Designing a minibinder against bacterial ribosomal protein uL22

A lone aspartate sits among the lysines, arginines and small hydrophobic residues of this site on uL22, a protein of the large ribosomal subunit. The binder is a helical chain of 72 residues. All structures here are computational predictions, and every reported effect on binding is computed, not measured in an experiment.

Target sequence: MEAKAKFTYIRQSPRKLRLVVDLVRGKGVQEALDCLKFQRKVGAVDVSKLIRSAVANALQKGGARADRLFVKTIMVDQAAIMKRFMPRAKGSASSIQKKLSHMTVVLDERI

Starting binder: SSEEFKDYFKREDEFYDDAYKKAKEKYPEFFSKLKSLEEEYEAFIEIILEEENFNKTEDEFDEEFLELMRAN

A model of the two together, with the target as the first chain:
């Protein structure tokens, strides 16, 4: 069983977020959340929230056990191109929003 | 249930939004010098990571999530 969550327009650059997501890729959910809490890095808050959202999605479907969930995939994408098509990106806000990110996580069960 | 998780995330989002406002009110000159959303967000997170009261409330939200996980 797979469960997903996606956060868009995160106010952290993709490079900084990728450093954090690499720490949790492949880990069980509890281990990942513990790791992120201990790191106390700026991006760790956002990655922890993303994982918790995906866990909630998995548990709402029923039949899933939290102790079997693990981070199957987690991806960070640049969102700056999408902001350039908004009226605010046309000239007055371009520098403010160039460092935004999208994150997607997929959880699955093991054991 | 779905409603328990929705309520949890709503209250957590409200906590961070309130903490964000309070941080900007507490350090207005520092925040006024920042030039990007990334810098502003980084400054906000660094402040809450160092503030004992914010850390205690964040820990309570984390513990509540664990309880929701166990119950569901």

Each mutant is made from, and compared with, the best design so far, called the parent. Mutations are always in the binder.

1. Q: Binder S2 touches target Q60, L49 touches target R40, and F65 lies against target R52 and V55. What do S2R, L49I and F65Y do together?

A: The mutant scores below the parent, with no reliable binding pose. The added hydroxyl at 65 may fit poorly near V55, but the other mutations could equally be responsible.

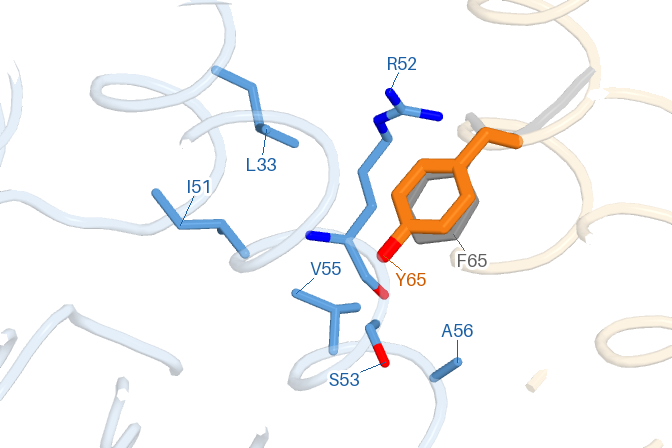
F65Y overlaid on the parent's pose near target R52, V55 and A56, with the old side chain gray, the new one orange and target residues blue. Only one of the repeated predictions is pictured each time, with dashes for its possible hydrogen bonds; the description keeps to bonds found in a majority of the models.

2. Q: L37 in binder helix 3 rests on target R11, and the terminal N72 on target L59. How do L37P and N72Q fare?

A: They are predicted to be damaging, and the binder's placement is uncertain. Proline lacks a backbone NH and may disturb the helix.

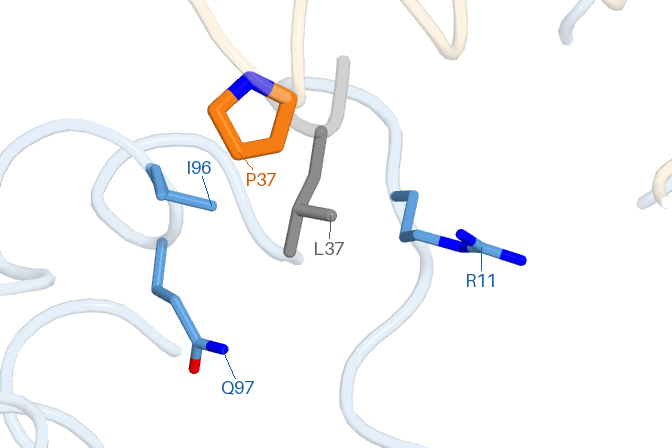
L37P overlaid on the parent's pose near target R11, I96 and Q97.

3. Q: Binder E42 hydrogen-bonds to target Q12, pairs with K16 and touches V42, while binder N55 hydrogen-bonds to target R40. What follows from E42Y and N55Y?

A: Predicted affinity falls, and no dependable pose emerges. Tyrosine cannot form a salt bridge with K16, which may explain part of the loss.

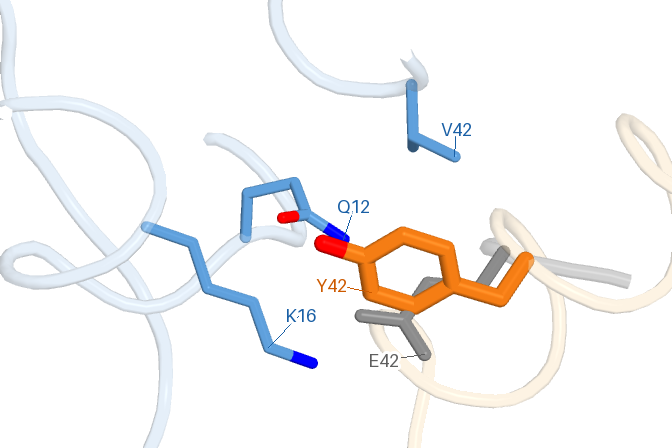
E42Y overlaid on the parent's pose near target Q12, K16 and V42.

4. Q: Neither K10 in binder helix 1 nor F30 in helix 2 steadily touches the target. What happens with K10R and F30L?

A: The mutant scores above the parent and replaces it. Neither new residue makes steady contact, so the interface does not explain the gain.

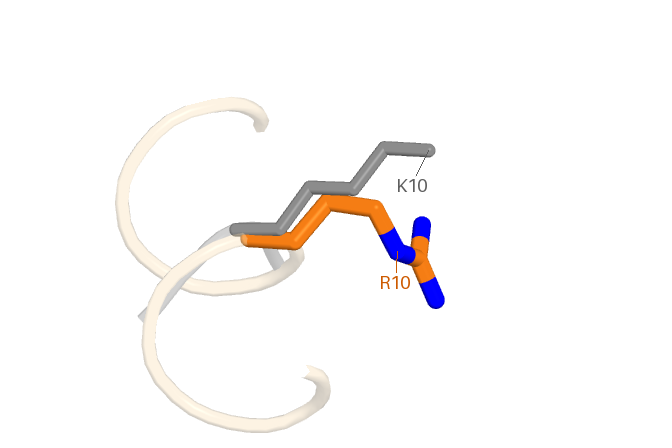
K10R, with no target residue close enough to draw.

5. Q: Binder L37 touches target R11. Y41, also in helix 3, lies against target R11, Q12 and V42 and hydrogen-bonds to D46, the lone aspartate. How do L37E and Y41R compare with the parent?

A: Predicted affinity falls sharply, and the pose is unresolved. Arginine could pair with D46, but it probably replaces the ring's packing poorly and brings positive charge near R11.

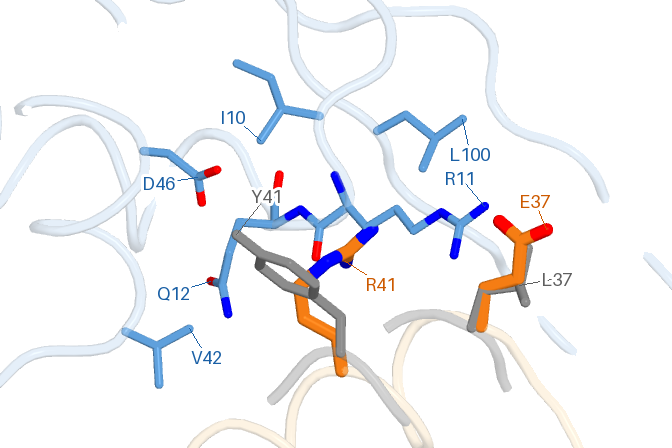
Y41R and L37E overlaid on the parent's pose near target R11, Q12, V42 and D46.

6. Q: What if Y41R, at that same contact, comes with S2G, which removes the side chain touching target Q60?

A: This mutant scores far below the parent, with no trustworthy pose. Two large losses now share Y41R, making it the likelier cause.

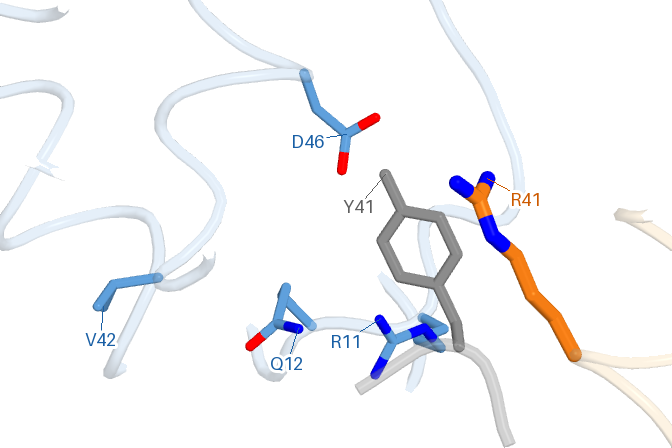
Y41R near target R11, Q12, V42 and D46.

7. Q: In binder helix 4, F65 covers target R52 and V55, while R70 has no steady partner. What do F65D and R70N do?

A: They are predicted to be severely damaging, and the model cannot place the binder with confidence. Aspartate might attract R52, but it offers V55 no hydrophobic surface.

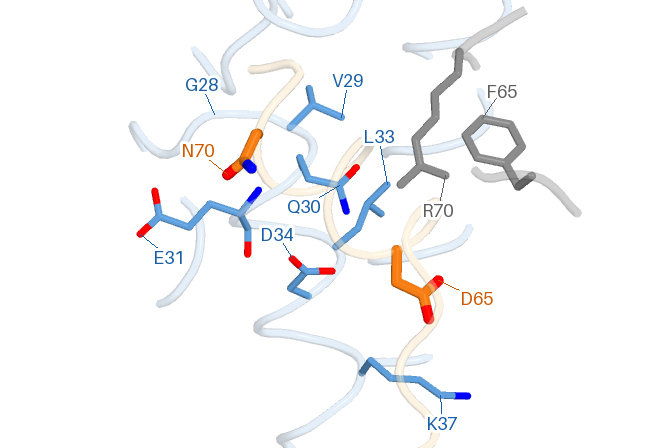
F65D and R70N overlaid on the parent's pose near target Q30, L33, D34 and K37.

8. Q: Binder Y41 sits by target R11, Q12, V42 and D46, and M69 touches target V55, L59 and A66. What is the effect of Y41K and M69Y?

A: Predicted affinity falls steeply, leaving no clear pose. Lysine, like arginine, may be a poor substitute for the ring, and tyrosine may crowd methionine's hydrophobic patch.

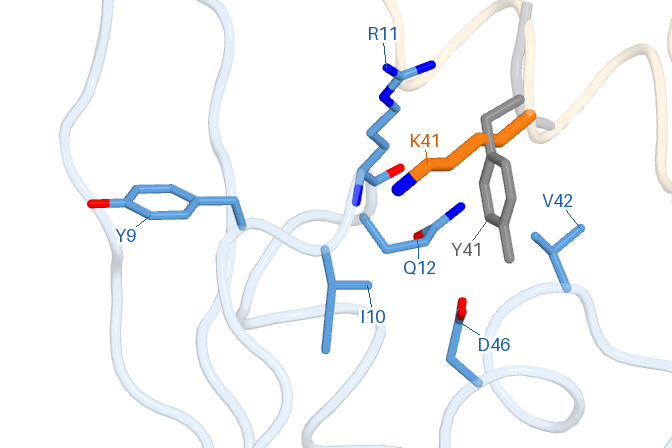
Y41K overlaid on the parent's pose near target R11, Q12, V42 and D46.

9. Q: Binder E46 only grazes target V42, and F65 meets target R52 and V55. How do E46S and F65M fare?

A: The pair scores far below the parent, and its docking is uncertain. Three different replacements of F65 now accompany losses, suggesting that both its shape and its nonpolar character matter, though none is tested alone.

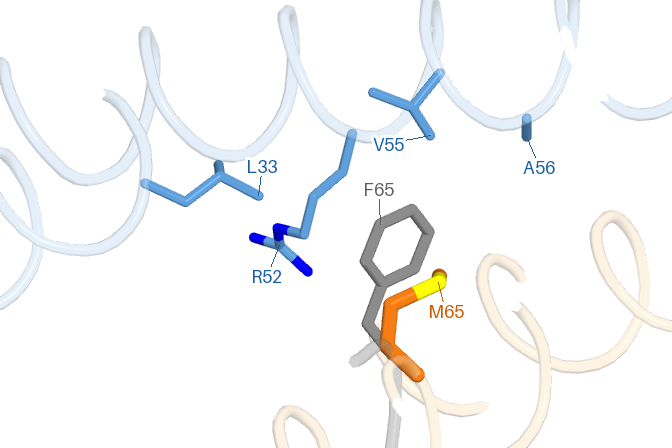
F65M overlaid on the parent's pose near target L33, R52, V55 and A56.

10. Q: Binder K22 has no steady contact, L37 touches target R11, and L49 now just brushes target R40. What comes of K22R, L37E and L49F?

A: Predicted affinity rises greatly, and this mutant becomes the parent. Binder F49 spreads across target R40, K41 and V45. E37 keeps the R11 contact and adds a salt bridge to target R84, binder E38 gains a hydrogen bond to target Q12, and R22 makes no steady contact. Broader packing and complementary charge plausibly both help, but their shares are unknown. L37E also appears in mutant 5, which further implicates Y41R in that loss.

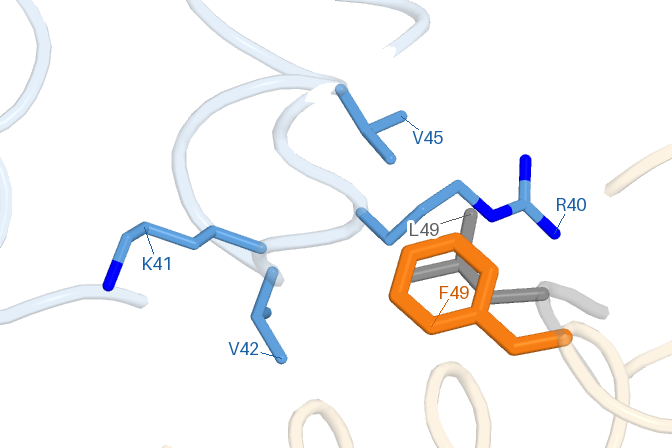
L49F near target R40, K41, V42 and V45.

11. Q: A23 in binder helix 1 and P28 in helix 2 make no steady target contact. What do A23I and P28S do?

A: They are predicted to be highly damaging, and no convincing pose remains. Contacts do not explain this, though the binder's own fold may be disturbed.

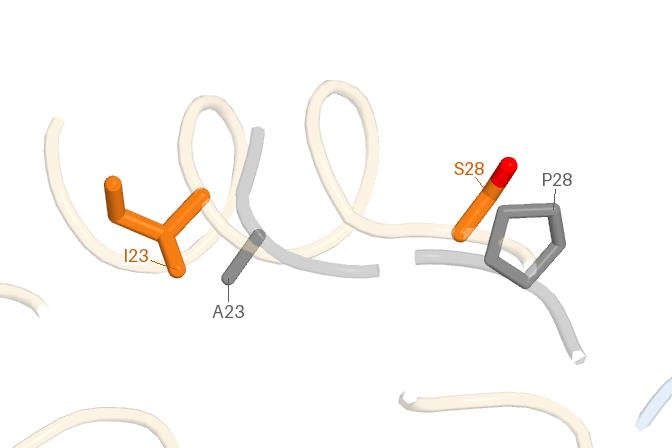
A23I and P28S, with no target residue close enough to draw.

12. Q: Binder F9 lies on target R52, S53 and A56, E42 engages target Q12, K16 and V42, and I45 touches target V42 and V45. What results from F9Y, E42T and I45E?

A: The mutant scores far below the parent and lacks a reliable pose. Likely costs include losing the charge opposite K16 and placing a carboxylate against two valines.

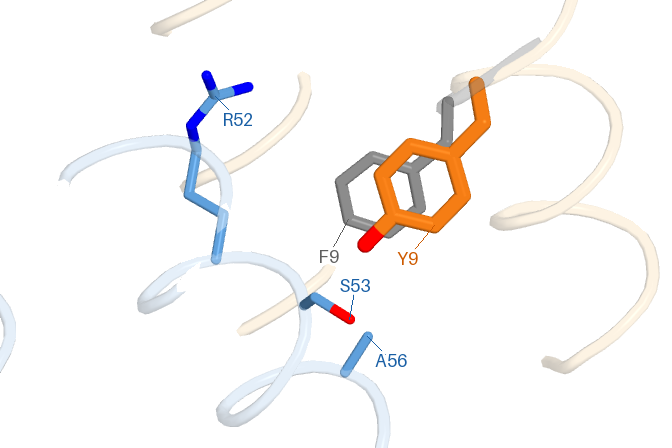
F9Y overlaid on the parent's pose near target R52, S53 and A56.

13. Q: Binder E12 forms a salt bridge with target R52, and F49 covers target R40, K41 and V45. How do E12L and F49D fare?

A: Predicted affinity falls a long way, with the pose in doubt. Leucine cannot keep the salt bridge, and aspartate, despite its basic neighbours, probably cannot make up for the ring's packing.

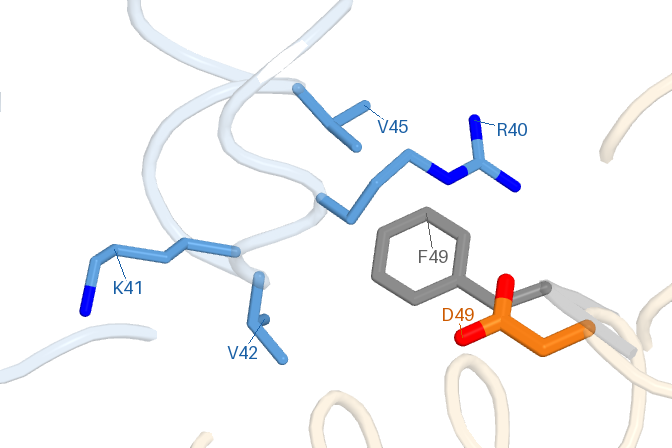
F49D overlaid on the parent's pose near target R40, K41, V42 and V45.

14. Q: Binder E37 meets target R11 and R84, while Y41 contacts target R11, V42 and D46. What do E37F and Y41K do?

A: They are predicted to be very damaging, and the binder finds no settled position. The ring at 41 is lost again, and removing an acid while adding a base probably suits this positive surface poorly.

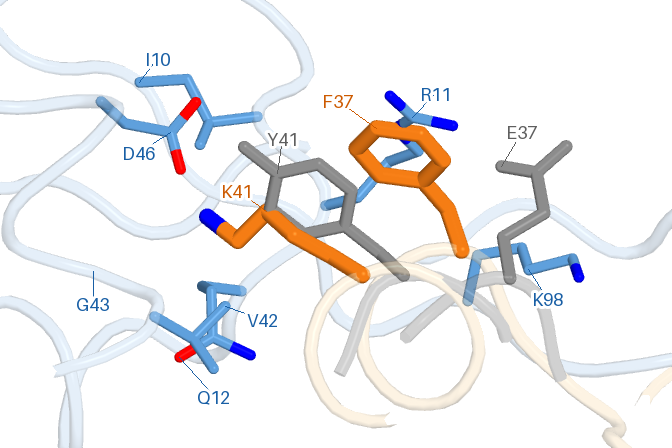
Y41K and E37F overlaid on the parent's pose near target R11, Q12, V42 and D46.

15. Q: Binder F9 rests on target R52, S53 and A56, Y41 on target R11, V42 and D46, and I45 on target V42 and V45. What about F9L, Y41E and I45V?

A: The mutant scores far below the parent, with no credible pose. All three side chains shrink. Both charges at 41 now accompany large losses, pointing to the missing ring as the common problem.

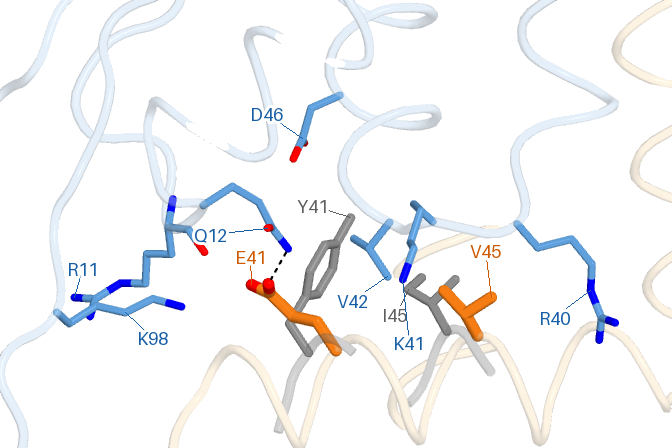
Y41E and I45V near target R11, V42 and D46.

16. Q: Binder F9 packs against target R52, S53 and A56, and D62 pairs with target K37. What is the effect of F9S and D62E?

A: Predicted affinity falls heavily, and the pose is unreliable. D62E preserves the charge, so the lost ring is the likelier cause. With tyrosine and leucine also appearing in losses, position 9 may need a close nonpolar fit.

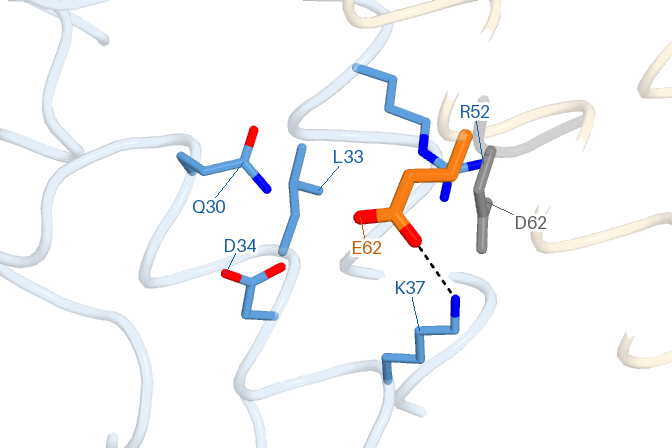
D62E near target Q30, L33, D34 and K37.

17. Q: K26 in binder helix 1 and I48 in helix 3 have no steady target partners. How do K26E and I48A fare?

A: They are predicted to be advantageous and are kept. Neither makes steady contact, but binder E58 gains a salt bridge to target K37. A more negative binder may suit this basic site, although that explanation is untested.

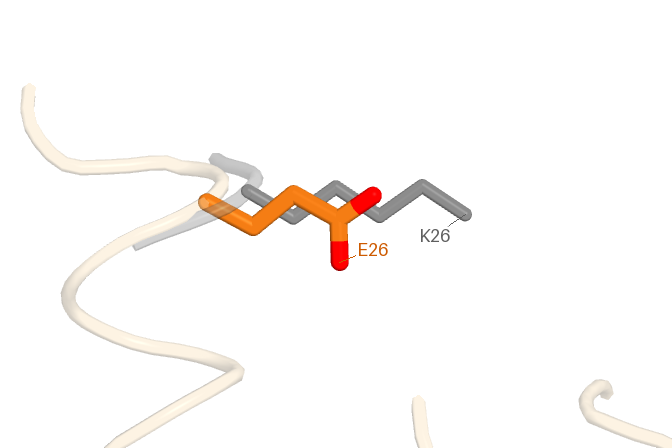
K26E, with no target residue close enough to draw.

Mutant 17 is the best design overall, scoring far above the start with a confidently predicted interface. It carries K10R, K22R, K26E, F30L, L37E, I48A and L49F.

Final binder: SSEEFKDYFRREDEFYDDAYKRAKEEYPELFSKLKSEEEEYEAFIEIAFEEENFNKTEDEFDEEFLELMRAN

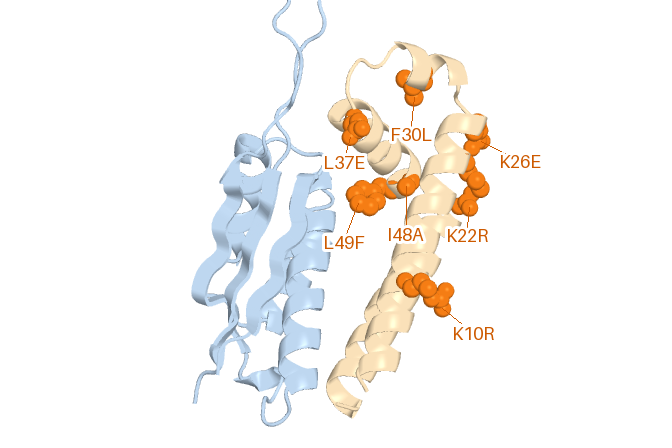
The final complex, with the target pale blue, the binder pale orange and side chains that differ from the start as orange spheres.

The predictions favor aromatic rings laid across small hydrophobic residues and the stems of arginines. Binder F9 and F65 flank target R52, reaching A56 and V55 respectively. Binder Y41 covers target R11 and V42, and F49 covers target R40 and V45. Nonpolar side chains complete the surface, with binder I45 on target V42, and F5 and M69 around target L59.

They also favor acids facing the target's bases: binder E12 with target R52, D13 with K49, E38 and E42 with K16, E58 with R40, and E58, D59 and D62 with K37. The final model lacks the bonds from binder E37 to target R84 and from Y41 to target D46, so these look less dependable.

The predictions argue against charged replacements for the rings, even modest changes to F9 or F65, loss of the paired acids, and proline in helix 3. Positions away from the interface matter too, in either direction. Because every mutant combines mutations, these preferences at single positions remain inferences.